# Side-chain changes in an antibody Fv directed at P78833

The target was the protein with UniProt accession P78833.

Target sequence: MSFPASTHVYIAKIIGKKGEGDKILDLLSKVNEHVLKSEPFTKTYYFARDAKNPDYIFGLELYDSKEVLENSHKTSNPFLAFANYLTSTHAPLAEPLQLLNFKVVDGHLDKDNLGPDAKDYVLYTEYTGDSATLKQQLTVNPKADTSLIIHSLDDPSLYAVVTRYSKSGIEPGPAEISGATSVSQQVIYSGVGFLNRP

Starting Fv, numbered sequentially along each chain: VH: QVQLQQWGAGLLKPSETLSLTCAVYGGSFSGYYWSWIRQPPGKGLEWIGYIVHSGSTNYNPSLKSRVTISVETSKNQFSLKLSSVTAADTAVYYCARGSPFWGDYFDYWGRGTLVTVSS VL: DIEMTQSPDSLAVSLGERATINCRSSQSVLYSNNNKNWLAWYQQNPGQPPKLLIYEASTRESGVPDRFSGSGSGTDFTLTISSLQAEDVAVYYCQQYWDWPLTFGQGTKVEIK

Folding the sequences together gives this model.
Amino acid sequence: MSFPASTHVYIAKIIGKKGEGDKILDLLSKVNEHVLKSEPFTKTYYFARDAKNPDYIFGLELYDSKEVLENSHKTSNPFLAFANYLTSTHAPLAEPLQLLNFKVVDGHLDKDNLGPDAKDYVLYTEYTGDSATLKQQLTVNPKADTSLIIHSLDDPSLYAVVTRYSKSGIEPGPAEISGATSVSQQVIYSGVGFLNRP
Amino acid sequence: QVQLQQWGAGLLKPSETLSLTCAVYGGSFSGYYWSWIRQPPGKGLEWIGYIVHSGSTNYNPSLKSRVTISVETSKNQFSLKLSSVTAADTAVYYCARGSPFWGDYFDYWGRGTLVTVSS
Amino acid sequence: DIEMTQSPDSLAVSLGERATINCRSSQSVLYSNNNKNWLAWYQQNPGQPPKLLIYEASTRESGVPDRFSGSGSGTDFTLTISSLQAEDVAVYYCQQYWDWPLTFGQGTKVEIK
């Protein structure tokens, strides 16, 4: 495990109105440039589109601590421009911005440090059930390029798993867990962001 | 409690297609990886591939061009076909359940079926 | 493919004595983030299918006697039978599950001396 215990994870669900995905990602690309240049304690800043709706943006963000998020990332000019667009009278979102707070349980972000690719198969799955059962049964897949297990800071019954494969013919559809429910979302790397810092 | 019962023809001629079926009893079929593994006489084990109930597969690259694994979910069964057999395909063939979640190791095995390919 | 090599190919041990079987992988199977090793051990009695003994290099499967233990990390692993019993006469296999394809060692035959 190479994650500090203080690692703060955001899952961002940005539900854009029809046609808004490109503009949202353009603004996020400017935030990403600032993150790479000026925010060394933001360790992951990765954005993807929902496979079925390109205006729905999925974000995976890792900060060394909540303090990095609050005091460094959220105060940057490119972030403020992005946030101001989302709350503007243009009203680009179909639903309110969702930011889900998690801590890392186990995993890795980019095996072999190859970076994300548009051909990656990425699956985000939320599991709801008995916390002790989920903690025991959710395991890392070392064969995946990304295999991340995270636990909600707001809802003890909620875990999530992010799985990414670049290999053809592998489906990251994990087994059902008895006594738990799950919801899955397939996403496609947008070209904006990174998994490990370069 | 989980039991895997396997069957199929045990004697083949070169160029024929090997066909085996495995039925799963006493446990859930969905939510697991189902594998075929073979063992030539007096030799070690070779993983052939897996299937999940959705029909998705992954095959050992050494056999990929000749292997098809399929599923019959209504019967809790999965099958192996290996085309264009030669004497080198003579082995005991096992079906097995993959470990929970990722199917990486095998906790339940069928009894095995010896398939002999005549020279 | 990750190549798994066992030693010795065969081993003769007196009843009640210790048997030691080694397994080496061509690549590390250590997941440094949680310090688990993606390695399993199987026992195959004559005429029987393999039986899972150990997963994660050192975790015994339910119902496996305490005399079986696994150790090692990275590329070098050991299965130990602390006091050999007659029913332990079998071929033993290691298996990596770090990467596809899943691969097994060539086997180690354990016999009574």

All structures and effects on binding were computed, not measured.

## The H3, L1 and L3 loops

The first candidate carried heavy F101L and W102L in CDR-H3. The starting design, which served as the baseline, had no reliable placement on the target, so neither aromatic residue had assignable contacts. Predicted affinity decreased. The leucine variant could not be placed either, leaving the loss unexplained.

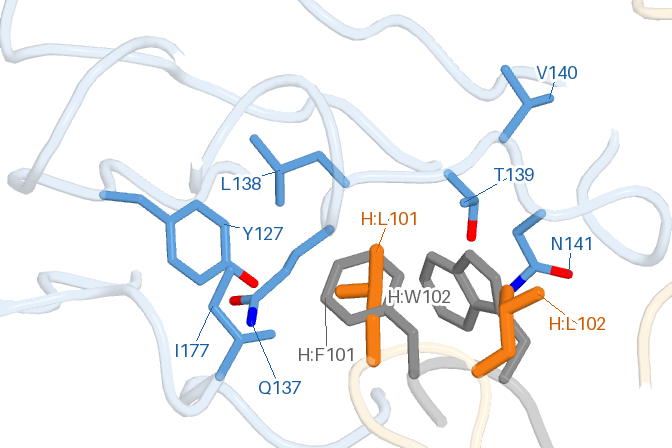
Heavy F101L and W102L near target Y127, L138, T139 and N141, with old side chains gray, new ones orange and target residues blue. Here and below, any dashes link polar atoms that lie close in one sampled model; the text follows the consensus of the predictions, so the two can differ.

Light N33T in CDR-L1 was paired with light W100E in CDR-L3, again replacing residues with unknown partners. This candidate was predicted to bind more weakly than the baseline. Its position remained uncertain, so neither the branched threonine nor the added negative charge could be blamed.

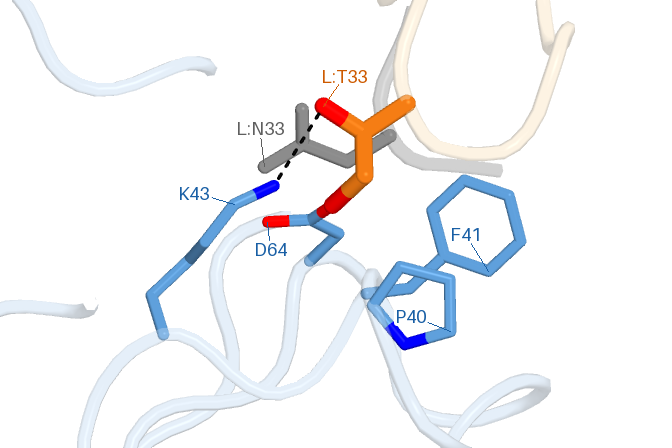
Light N33T with target P40, F41, K43 and D64, the old binder superimposed on the new pose.

The next candidate combined light Y31N with N33T, at two CDR-L1 sites without defined contacts. A decrease in predicted affinity followed, and the starting design remained the baseline. Losing the aromatic ring may have mattered, but no dependable structure was available to show how.

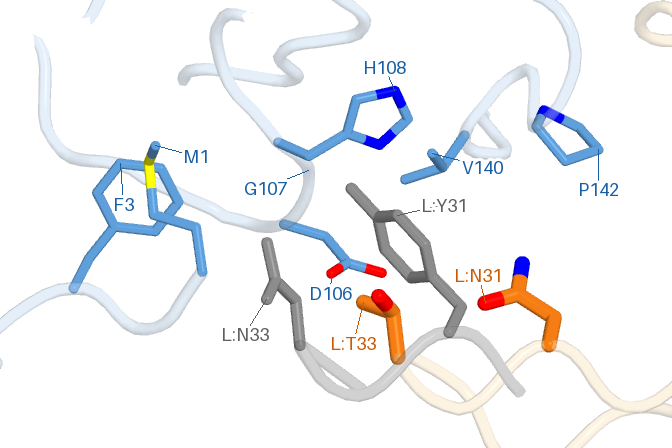
Light Y31N and N33T beside target D106, G107, H108, V140 and P142.

## The H2 and L1 loops

Heavy V52Y in CDR-H2 came with light N33S; neither the valine nor the asparagine had an established partner. The candidate was predicted to bind far more tightly and became the baseline. The Fv now took up a defined position, in which light S33 hydrogen-bonded to target D106 and heavy Y52 grazed target P174 and A175. A small hydroxyl donor suits a carboxylate, which may have favored serine, although the two changes were not separated.

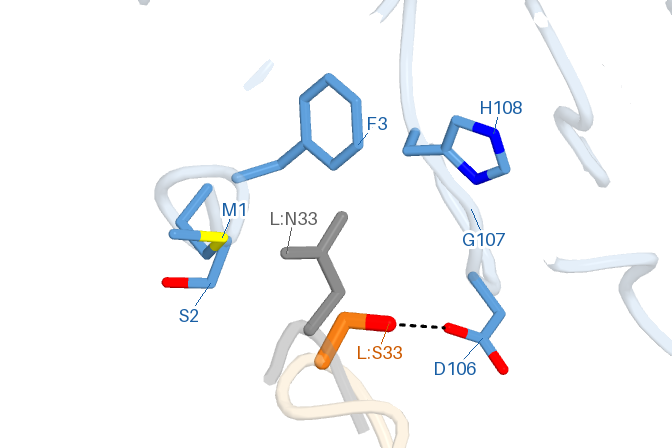
Light N33S near target M1, D106, G107 and H108.

## Aromatic side chains in and around H3

Heavy F101K and W102V altered the center of CDR-H3. F101 had rested against target Y127, L138, T139, P174 and I177, while W102 had hydrogen-bonded to the backbone of target T139 and contacted target V140, N141, T163 and G173. Predicted affinity decreased sharply. The complex lost its defined arrangement, plausibly because lysine brought charge to a largely nonpolar patch and valine lacked both the indole's surface and its hydrogen-bond donor.

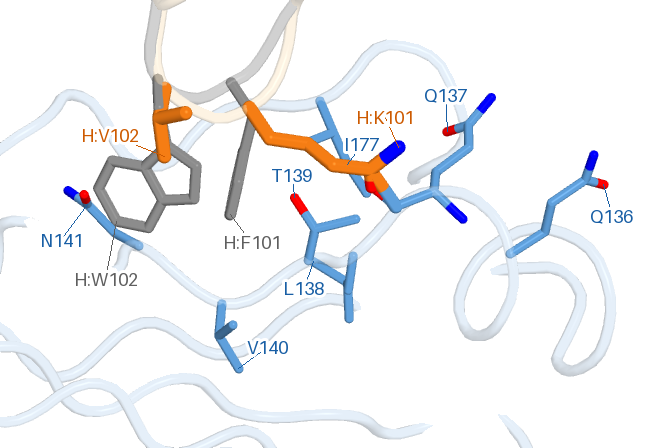
Heavy F101K and W102V with target Q136 through N141 and I177.

Heavy Y52N and F101W replaced, respectively, the ring that skimmed target P174 and A175 and the ring seated among target Y127, L138 and I177. The pair was predicted to bind much more weakly, and no new contacts could be trusted. Tryptophan may have been too bulky for the patch, or asparagine too short to stand in for tyrosine.

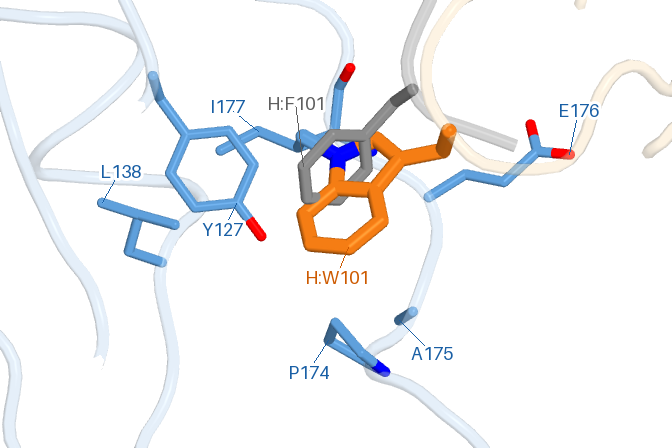
Heavy F101W with target Y127, L138, P174 and I177, the old binder overlaid on the new pose.

In the light chain, S33N exchanged the serine bonded to target D106, and W100M exchanged an indole lying against target K143. There was a large decrease in predicted affinity, with no reliable binding geometry. The result fitted a preference for serine at light 33, but losing an aromatic face beside the lysine could equally have contributed.

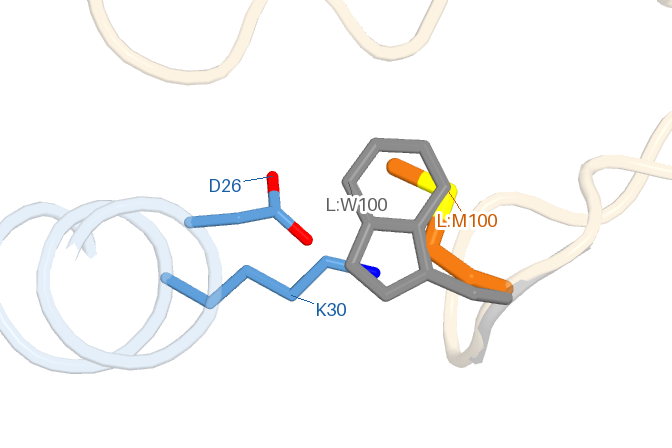
Light W100M with target D26 and K30, the old binder superimposed on the new pose.

Heavy F101I was tried with light E56W in CDR-L2. The phenylalanine had covered target Y127, L138, T139, P174 and I177, whereas the glutamate had scarcely reached target T139. Predicted affinity increased, and both changes entered the baseline. Heavy I101 contacted target P174 and I177 and formed a main-chain hydrogen bond with target A175, while light W56 lay against target T139. The compact isoleucine may have let the backbones approach, and the indole offered more surface than glutamate; either could have supplied the gain.

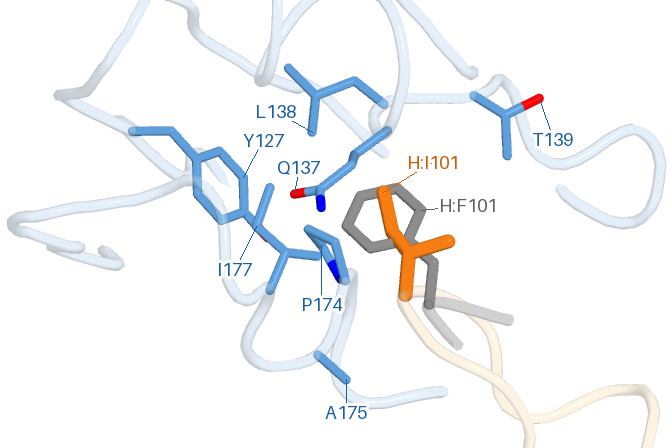
Heavy F101I among target Y127, L138, P174, A175 and I177.

## The rim of the interface

Heavy T57S and light K36N changed peripheral residues: the threonine had no persistent partner, and the lysine only brushed target Q136 and T139. The candidate was predicted to bind more weakly and was set aside. Heavy S57 just reached target G169, and light N36 remained marginally in touch with target T139. Elsewhere, heavy Y32 gained contact with target E176 and heavy Y33 with target E171, but heavy Y52 and S56 left target P172, and heavy I101 left target P174. This shift along the target loop may have cost more than it returned.

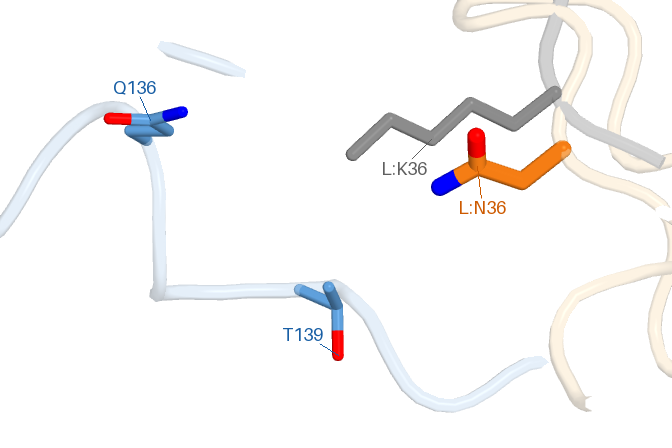
Light K36N beside target Q136 and T139.

## The light-chain rings beside target P142

Light W38Y and W98Y substituted two tryptophans that both touched target P142, the first also touching target V140. The resulting Fv was predicted to bind more tightly and was carried forward as the baseline. Both tyrosines kept the proline contact, and light Y38 added a hydrogen bond to the backbone of target V140. Heavy Y52 also gained a bond to the backbone of target P174, although heavy W102 lost one to target V140 and heavy S56 parted from target P172. Tyrosine probably suited this site by offering a ring for the proline and a hydroxyl for the nearby backbone.

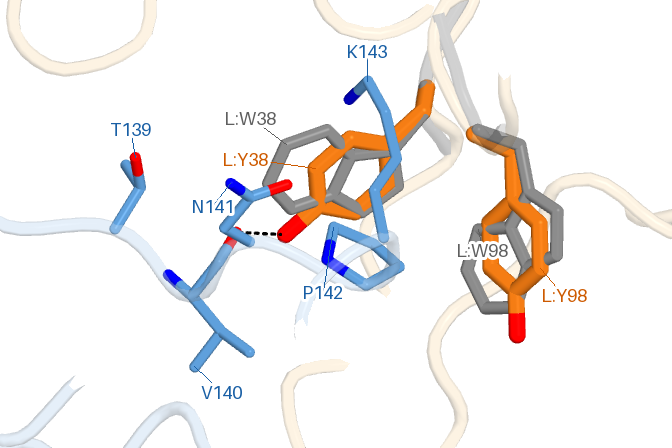
Light W38Y and W98Y with target V140, N141, P142 and K143.

## Contacts with the target's proline-containing loops

Heavy Y52T and light W100Q replaced the tyrosine bonded to the backbone of target P174 and the tryptophan resting on target K143. Predicted affinity decreased greatly, and the Fv could no longer be placed with confidence. The smaller polar residues presumably lacked the reach or surface of the rings, though their separate costs were unknown.

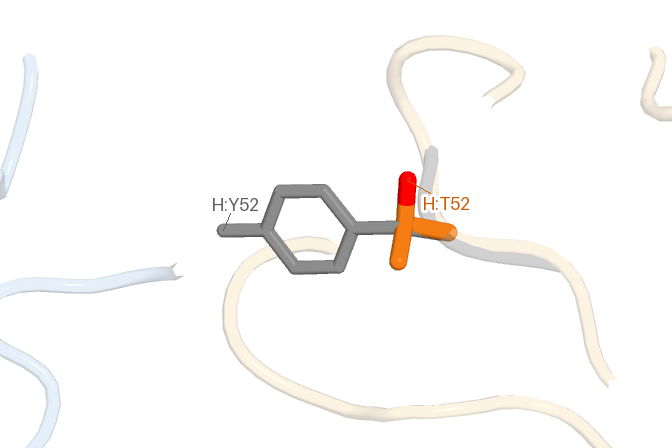
Heavy Y52T, with the old binder overlaid on the new pose and no target residue near enough to draw.

Heavy G31W in CDR-H1 accompanied heavy W102L. The glycine had shared a main-chain hydrogen bond with target E176; the tryptophan had bonded to the backbone of target T139 and contacted target N141, V161 and T163. This candidate was predicted to bind far more weakly. Heavy W31 lay against target P174, and heavy L102 retained only target N141. Heavy I101 lost its contacts with target L138 and A175, and light N34 its bond to target D106. New hydrogen bonds from heavy Y33 and S54 to target E171, and from heavy S56 to target G169, apparently did not compensate. Added bulk at heavy 31 or the missing indole at heavy 102 may have displaced the loops.

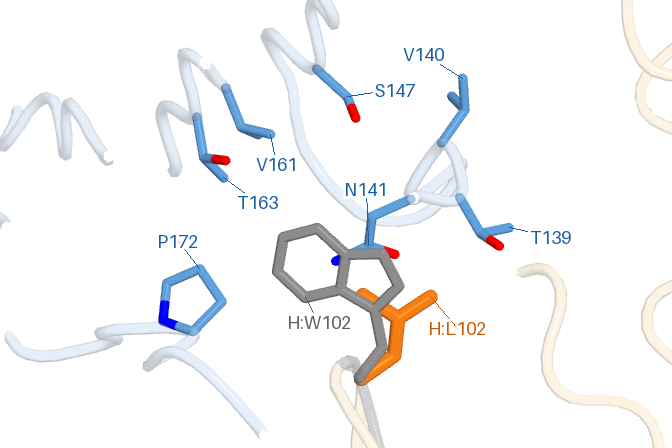
Heavy W102L near target T139, N141, V161 and T163.

## The light chain at target D106 and P142

Light N34D and Y98W altered an asparagine bonded to target D106 and a tyrosine touching target P142. Predicted affinity showed a steep decrease, and the binding geometry became uncertain. Repulsion between the two aspartates was a plausible cause, but was not tested alone.

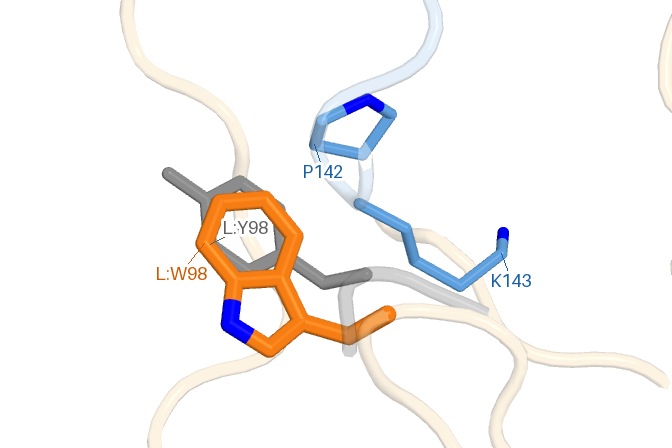
Light Y98W beside target P142 and K143.

Light S33A removed the hydroxyl bonded to target D106, while light Y98W again enlarged the ring beside target P142. The candidate was predicted to bind much more weakly than the baseline, with no trustworthy contacts. The lost hydrogen bond offered a likely explanation, since light W98 had been accommodated in earlier baselines. Those had carried light W38, however, so a poor fit with light Y38 remained possible.

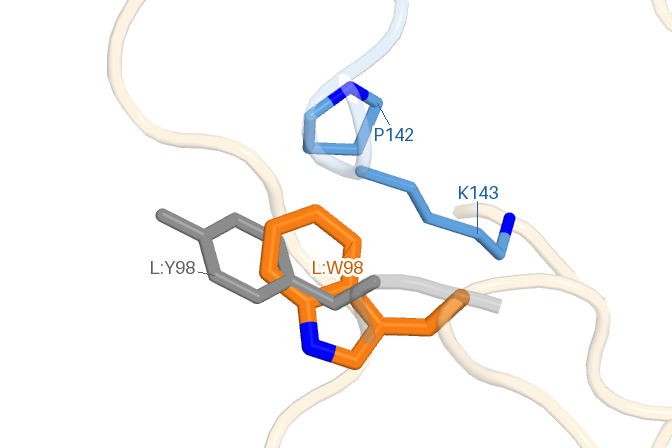
Light Y98W, from the candidate containing light S33A, with target P142 and K143.

## The interface as a whole

The best design of the series combined heavy V52Y and F101I with light N33S, W38Y, E56W and W98Y. It was predicted to bind far more tightly than the start, and its interface was modelled with moderate confidence.

Final sequence: VH: QVQLQQWGAGLLKPSETLSLTCAVYGGSFSGYYWSWIRQPPGKGLEWIGYIYHSGSTNYNPSLKSRVTISVETSKNQFSLKLSSVTAADTAVYYCARGSPIWGDYFDYWGRGTLVTVSS VL: DIEMTQSPDSLAVSLGERATINCRSSQSVLYSSNNKNYLAWYQQNPGQPPKLLIYWASTRESGVPDRFSGSGSGTDFTLTISSLQAEDVAVYYCQQYYDWPLTFGQGTKVEIK

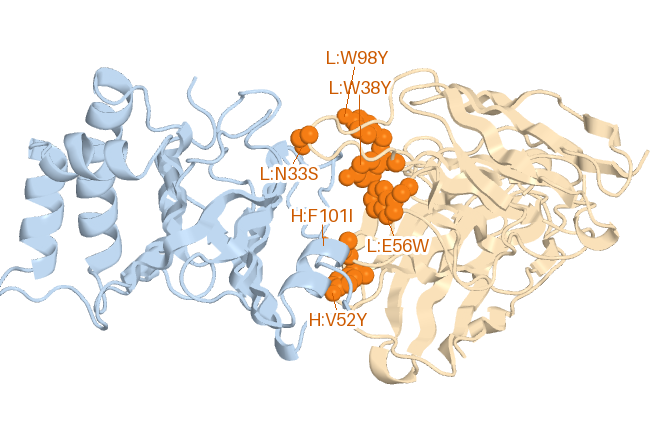
The final complex, with the target pale blue, the binder pale orange and side chains differing from the start as orange spheres.

Because changes came in pairs, preferences at single positions remained inferences. In the heavy chain, the predictions favored nonpolar I101 against target L138 and P174, and W102 for its broad surface and bond to the backbone of target T139. Heavy G31, Y33 and Y52 held the target backbone between P172 and E176.

In the light chain, they favored the neutral donors S33 and N34 at target D106, tyrosines at 31, 38 and 98 around target P142, and W56 against target T139. Target K143 was met by light W100, the backbone of light Y97 and a salt bridge from heavy D104.

The predictions disfavored candidates that put charge or extra bulk at heavy 101, enlarged heavy 31, removed the rings at heavy 52, heavy 102 or light 100, or faced target D106 with an acid or a side chain unable to donate a hydrogen bond.